The binder, an antibody Fv, covers a patch of loops and strands on a cyclophilin-like fold protein from Pseudomonadota, where tyrosine and tryptophan rings lie among charged side chains. All structures and binding outcomes described here are computed predictions, not measurements.

Target sequence: MSVRIGTKTFRIDLYDNPTARDLLAKLPLALKANDYPGYDEKVVRLKAPLSMEGAPRGDEPLIPEVGDCEPGNWIAFYYGPIGYWPGKVPLGKIHASIEELLALPDDATVVIEAAK

Starting design: VH: EVQLVQSGAEVKKPGESLKISCKGSGYTSTKIKIGWVRQMPGKGLEWMGIINPYIGLIRYSPSFQGQVTISADKSITTAYLQWSSLKASDTAMYYCARTSEELKGINLVLWGQGTLVTVSS VL: DIVMTQTPLSSPVTLGQPASISCRSSQSLLDHYGLTQLSWLQQRPGQPPRLLIYEASNRFSGVPDRFSGSGAGTDFTLKISRVEAEDVGVYYCMQSGGKAITFGGGTKVEIK

Predicted complex (target, then binder):
Amino acid sequence: MSVRIGTKTFRIDLYDNPTARDLLAKLPLALKANDYPGYDEKVVRLKAPLSMEGAPRGDEPLIPEVGDCEPGNWIAFYYGPIGYWPGKVPLGKIHASIEELLALPDDATVVIEAAK
Amino acid sequence: EVQLVQSGAEVKKPGESLKISCKGSGYTSTKIKIGWVRQMPGKGLEWMGIINPYIGLIRYSPSFQGQVTISADKSITTAYLQWSSLKASDTAMYYCARTSEELKGINLVLWGQGTLVTVSS
Amino acid sequence: DIVMTQTPLSSPVTLGQPASISCRSSQSLLDHYGLTQLSWLQQRPGQPPRLLIYEASNRFSGVPDRFSGSGAGTDFTLKISRVEAEDVGVYYCMQSGGKAITFGGGTKVEIK
């Protein structure tokens, strides 16, 4: 899977779980990302929730990582510590440095596609 | 009691460099961030920027981007605020403040005593 | 940046009487986790600021129960139910929900 955020493209290696497979089945996606200074993440709101089949109660995201958050119906690209939250599901590893993620503009266009 | 201890008052001339410090115990959490706040004489509070000392993640206020440098030492016990060339308009009290591990978002739960910087010809 | 408008600029009060301080933001302070990113700070004369209220209405540890915060969205209030001499100082609202942290202009509480 790949993601373009603004003008930069990154590879994402999806984990093997039902939530990540549901994301893959819904590609391609073209959305907007937002940053929030209280949280070290770029947030992309989805139109519909991803599958929570077999999902853990919550998760403490890795850095960097892509994850799902079902209470808010969004996925995020984590670039700093978030801590444990109920309803979070890890989706995959993003091949980007923290510095590269921080350099991306706020409200950037995000395009997520299956890798070719 | 955990405290943030800032370096002492400074009297400088325009064009001089300066680096002030904020030292605390307990910078062991990856969630703790250190912010810097300016208070000009007789004025309110102004946000300058914030650092996560553990990973070196820095965010500047747009008003201070390129005007100051925020950093932390490798042991993550001390954060710094630095000017390469001071102006008279930099005369102010400078506070550091830190977030909590326990509260979500940015809540400045602990403040340093302040460092008075005076810049005059 | 989110503009924080704080009123009044000065609040002279009689000891034992209530005080009320208003803060308005230019946009909602509700974050994507459902938390209201609004704090109230107290700065006593000659001292650094200290946290009183976080998430609009939660008293920070050690803050007397005469301090209460309320509000949601864009309109927020700090109340002191019975002002004491030690409450003299400047009170600031602070938002951390936007791209940058911003403060209100401050309200000076003083005894008349």

Numbering runs sequentially along each chain, not by an antibody scheme. Binder residues are marked VH or VL, and unmarked residues belong to the target.

Does VL K99F leave binding intact? No, it is predicted to impair binding. VL Lys99, in CDR-L3, only grazes the target's Pro37 and Asp106, whereas phenylalanine rests against Asp106. A nonpolar ring is probably a poorer neighbour for this acidic residue than a positive charge.

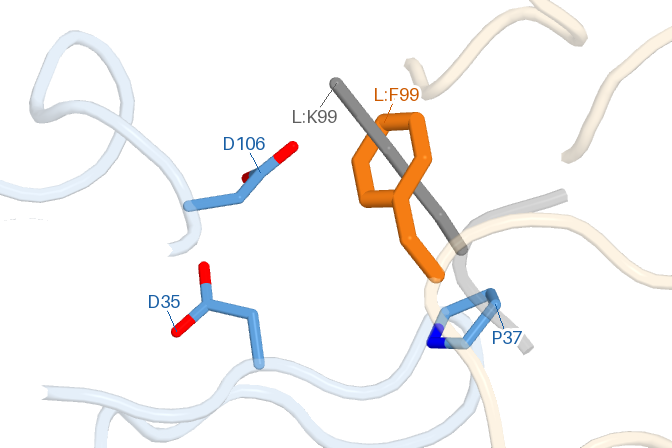
VL K99F is shown with the old side chain in gray, the new one in orange, and target Asp35, Pro37 and Asp106 in blue. These views use one predicted model apiece and draw its polar contacts as dashes; the text counts only contacts that most of the models share.

True or false: VH G105Y would boost the binder's affinity for the target. False; predicted affinity goes down. VH Gly105, in CDR-H3, sits just within reach of Gly38 and Tyr39. Tyrosine extends to Trp85, but VL Asp31 loses its hydrogen bond and packing with Tyr39, and VH Leu57 leaves Tyr79. Making room for the ring seems to disturb other contacts.

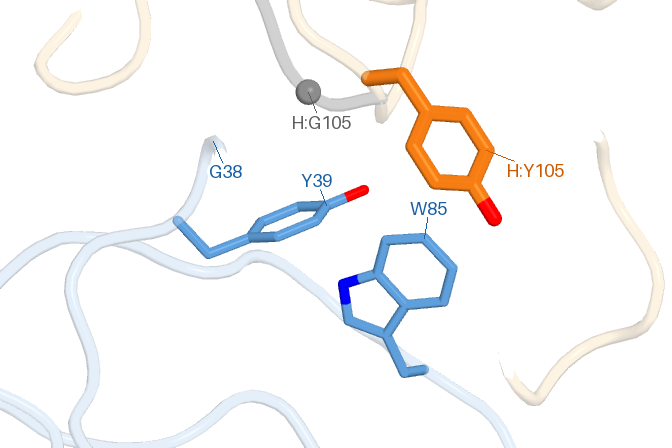
VH G105Y is shown with target Gly38, Tyr39 and Trp85.

How would binding shift if the binder took on VL K99W? It would likely weaken, according to the prediction. Like phenylalanine, tryptophan lies against Asp106, which the lysine hardly reaches. Meanwhile VH Leu57 loses contact with Asp40 and Tyr79. Again, an aromatic ring appears ill suited to this acidic spot.

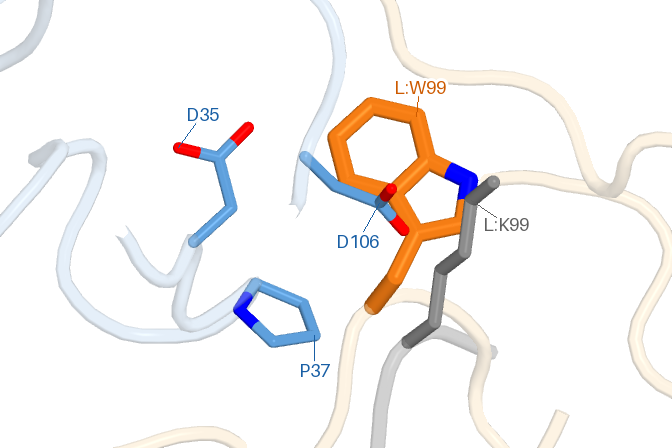
VL K99W is shown with target Asp35, Pro37 and Asp106.

Is binding preserved with VL Y33K? No, modelled binding suffers. VL Tyr33, in CDR-L1, nestles among Tyr39, Trp74 and Trp85 and hydrogen-bonds to both Glu41 and Lys88. Lysine still touches Tyr39 and Trp85 and forms a salt bridge with Glu41, but it brings a positive charge close to Lys88. That repulsion may outweigh the attraction.

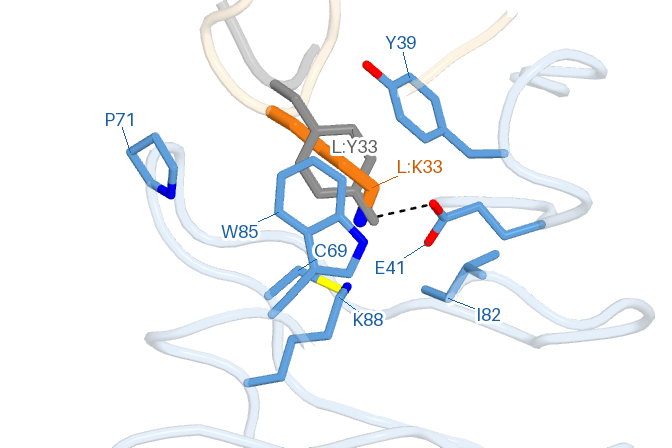
VL Y33K is shown with target Tyr39, Glu41, Trp85 and Lys88.

True or false: VL H32Y would raise affinity. False; computed affinity falls. VL His32, also in CDR-L1, fits against Tyr36, Tyr39, Val43 and Trp74 while hydrogen-bonding to Glu41. Tyrosine gains a backbone hydrogen bond with Tyr36 but gives up Tyr39 and Glu41. The smaller ring probably places its polar atoms better.

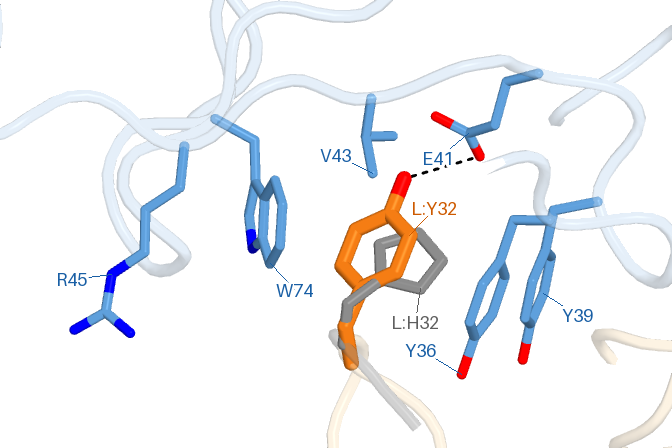
VL H32Y is shown with target Tyr36, Tyr39, Glu41, Val43 and Trp74.

What would happen to binding with VL Y33M? It is expected to stay about the same. Methionine lacks the tyrosine's hydrogen bonds to Glu41 and Lys88 but still lies against Tyr39, Trp85 and Lys88. Elsewhere, VH Asn52 gains a hydrogen bond to Asp40, and VH Ile55 meets Asp40 and Tyr79, which may compensate. The starting sequence remains the best design so far.

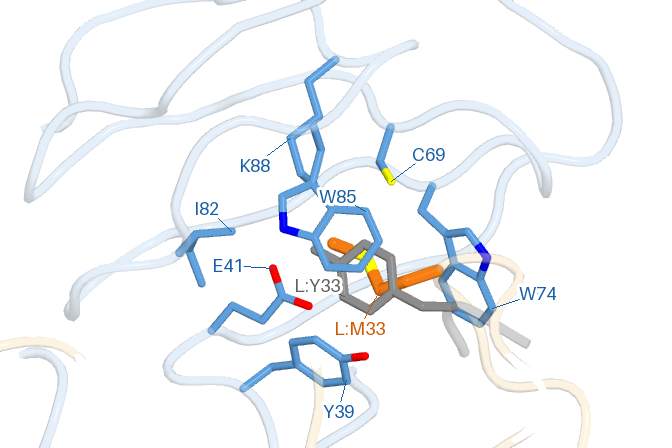
VL Y33M is shown with target Tyr39, Glu41, Trp85 and Lys88.

Does VL H32R leave binding intact? No, it weakens predicted binding. Arginine keeps the histidine's contacts with Tyr36, Val43 and Trp74 and forms a salt bridge with Glu41, but loses Tyr39. Pairing with Glu41 is apparently not enough, perhaps because a long, charged chain fits this largely aromatic site less well than a compact ring.

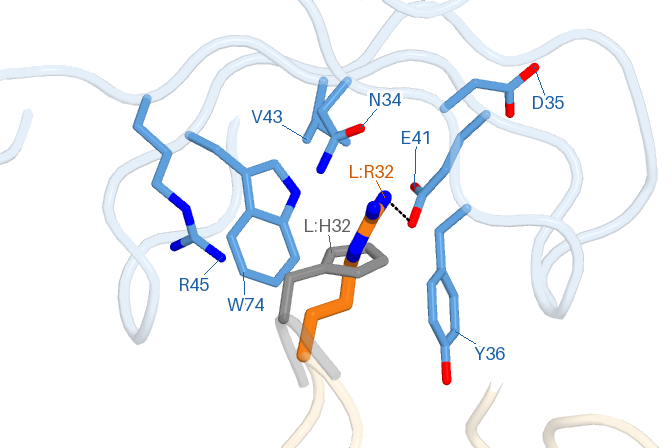
VL H32R is shown with target Tyr36, Glu41, Val43 and Trp74.

True or false: VL Y33E would boost affinity. False; predicted affinity stays level, and the mutation is not kept. Glutamate retains the tyrosine's contacts with Tyr39 and Trp85 and forms a salt bridge with Lys88, though it approaches the like-charged Glu41. As with methionine, VH Asn52 and VH Ile55 engage Asp40. Gains and losses may roughly cancel.

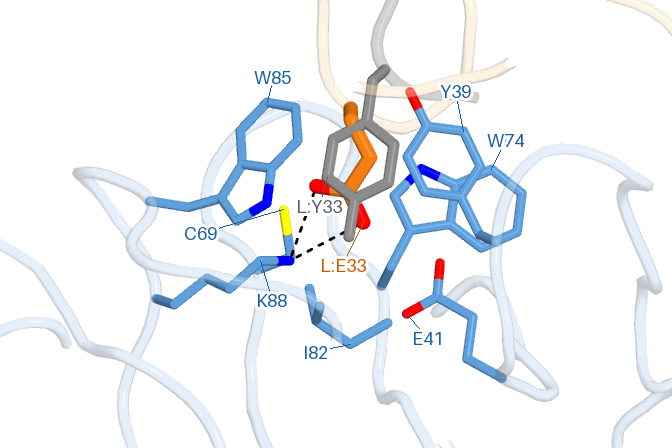
VL Y33E is shown with target Tyr39, Glu41, Trp85 and Lys88.

How would binding shift if the binder took on VH K104P? It is predicted to strengthen. VH Lys104, in CDR-H3, leans on Trp85, while proline touches both Trp85 and Tyr39, although VH Leu57 parts from Asp40. Proline's ring suits aromatic surfaces and may also steady the loop. This becomes the best design so far, and the mutation is carried forward.

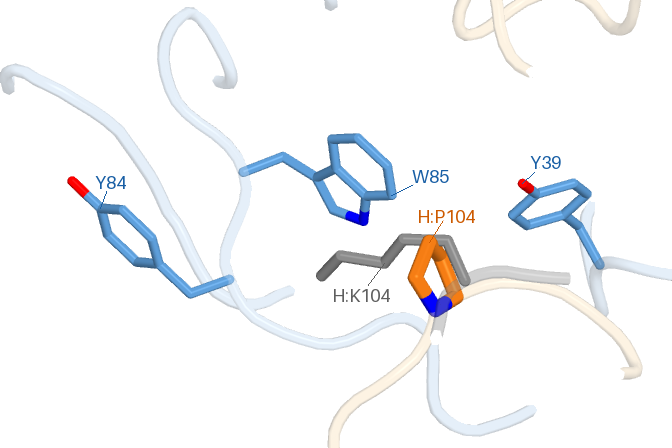
VH K104P is shown with target Tyr39, Tyr84 and Trp85.

Does binding hold up when VH G105H is added? No, it is predicted to be far weaker. Histidine presses against Tyr39, which the glycine only brushes. However, VH Ile106 loses Gly38, and VL His32 trades Tyr39 and its hydrogen bond to Glu41 for new contacts with Tyr36 and Gly72. As with tyrosine, bulk here seems to displace neighbouring contacts.

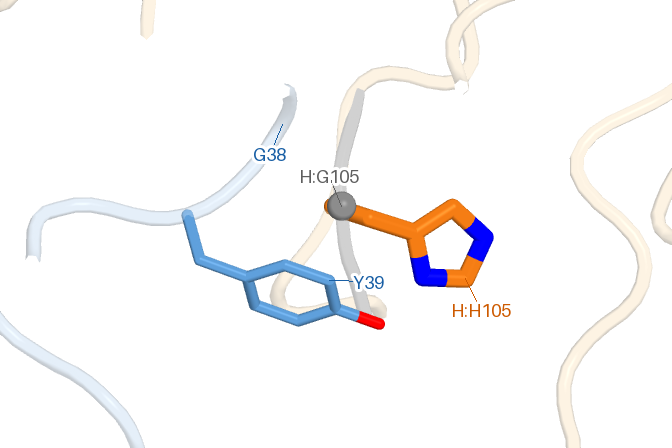
VH G105H is shown with target Gly38 and Tyr39.

True or false: VL H32F would increase the affinity of the best design so far. False; computed affinity drops sharply. Phenylalanine keeps Tyr36, Val43 and Trp74 and reaches Asn34 and Arg45, but it loses Tyr39 and cannot make the histidine's hydrogen bond to Glu41. Extra nonpolar contact appears to be a poor substitute.

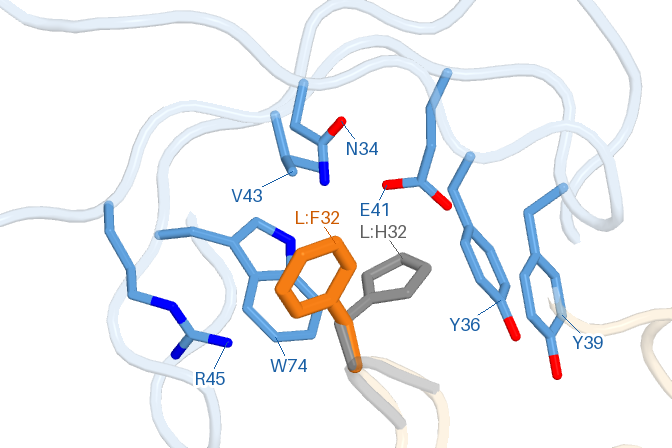
VL H32F is shown with target Asn34, Tyr36, Glu41, Val43, Arg45 and Trp74.

How would binding respond to VL Y33K now that VH K104P is in place? It would be expected to weaken greatly. Lysine again replaces the tyrosine's hydrogen bonds with a salt bridge to Glu41 and sits near Lys88. Repulsion remains a plausible cause, though the contacts do not explain why the penalty is larger here.

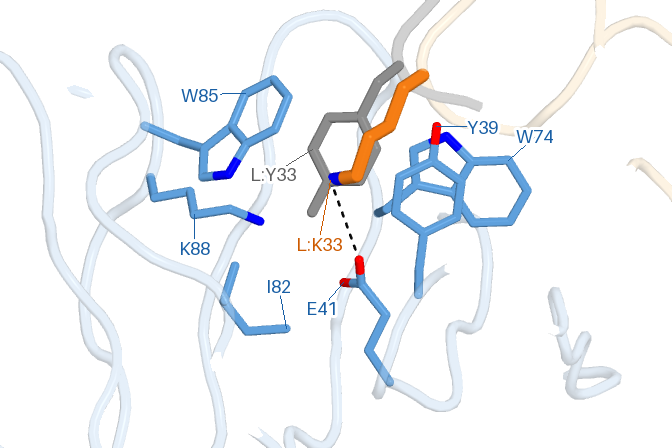
VL Y33K is shown with target Tyr39, Glu41, Trp74, Trp85 and Lys88.

Does VH L57S leave binding intact? Yes, and it improves predicted binding. In the best design so far, VH Leu57 of CDR-H2 rests only on Leu102. Serine instead hydrogen-bonds to Asp40, a natural partner for a hydroxyl. VH Lys31 gains contact with Pro81, VH Trp47 with Pro37 and VH Arg59 with Asp35, while VL Tyr33 loses Trp74. The smaller side chain may let VH settle closer, and the mutation is carried forward.

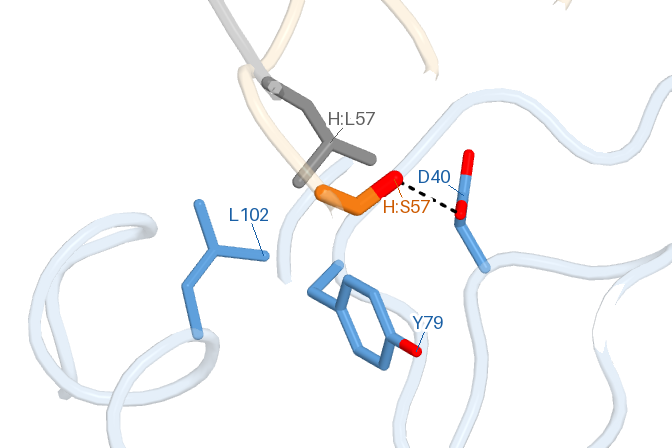
VH L57S is shown with target Asp40, Tyr79 and Leu102.

True or false: adding VL Y33N would boost affinity. False; modelled affinity is essentially unchanged, so the tyrosine stays. Asparagine loses Glu41 but preserves the contacts with Tyr39 and Trp85 and the hydrogen bond to Lys88, while VL Asp31 gains packing against Tyr39. An aromatic ring again seems dispensable here.

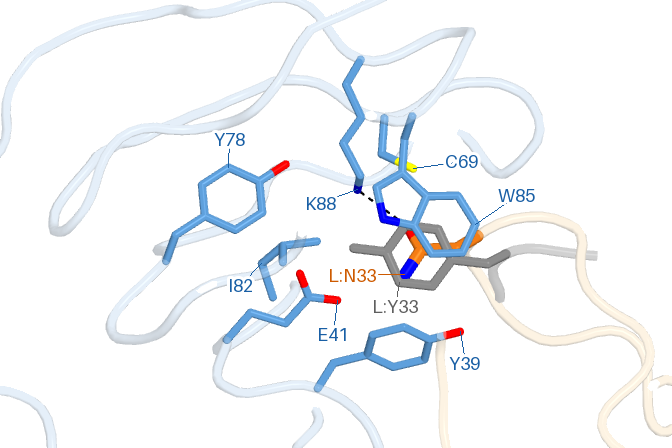
VL Y33N is shown with target Tyr39, Glu41, Trp85 and Lys88.

The best design overall is VH K104P + VH L57S. It is predicted to bind better than the starting design, with moderate confidence in the modelled interface.

Final design: VH: EVQLVQSGAEVKKPGESLKISCKGSGYTSTKIKIGWVRQMPGKGLEWMGIINPYIGSIRYSPSFQGQVTISADKSITTAYLQWSSLKASDTAMYYCARTSEELPGINLVLWGQGTLVTVSS VL: DIVMTQTPLSSPVTLGQPASISCRSSQSLLDHYGLTQLSWLQQRPGQPPRLLIYEASNRFSGVPDRFSGSGAGTDFTLKISRVEAEDVGVYYCMQSGGKAITFGGGTKVEIK

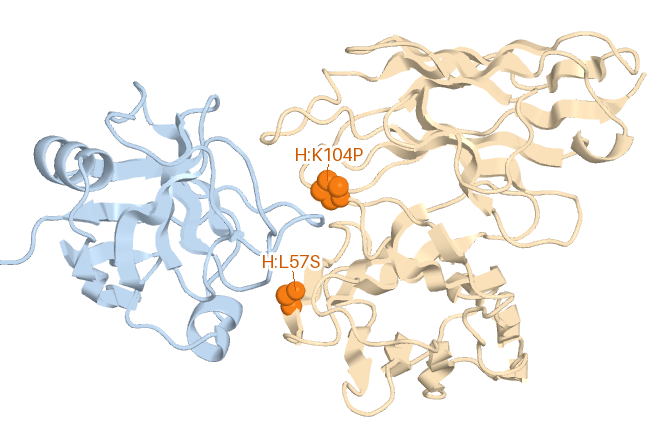
The whole final complex is shown with the target in pale blue, the binder in pale orange, and the side chains changed by VH K104P + VH L57S as orange spheres.

Against this target, the predictions favor polar partners around Asp40. A small hydrogen-bonding serine at VH 57 does better than leucine, joining VH Asn52 and the salt bridge from VH Lys33. Nearby, VH Arg59 pairs with Asp35 and Asp106, and VH Trp47, VH Ile50 and VH Ile106 cover Pro37, although these supporting positions are untested. In CDR-H3, the predictions favor proline at VH 104, against Trp85, and glycine over a bulky ring at VH 105.

On the light chain, they favor histidine at VL 32, which combines aromatic packing with a hydrogen bond to Glu41 and outperforms tyrosine, arginine and phenylalanine. VL 33 accepts varied side chains that reach Tyr39 and Trp85, but lysine there, beside Lys88, is best avoided. At VL 99, lysine is favored over large aromatic residues, and in the final model it hydrogen-bonds to Asn34 and forms a salt bridge with Asp107.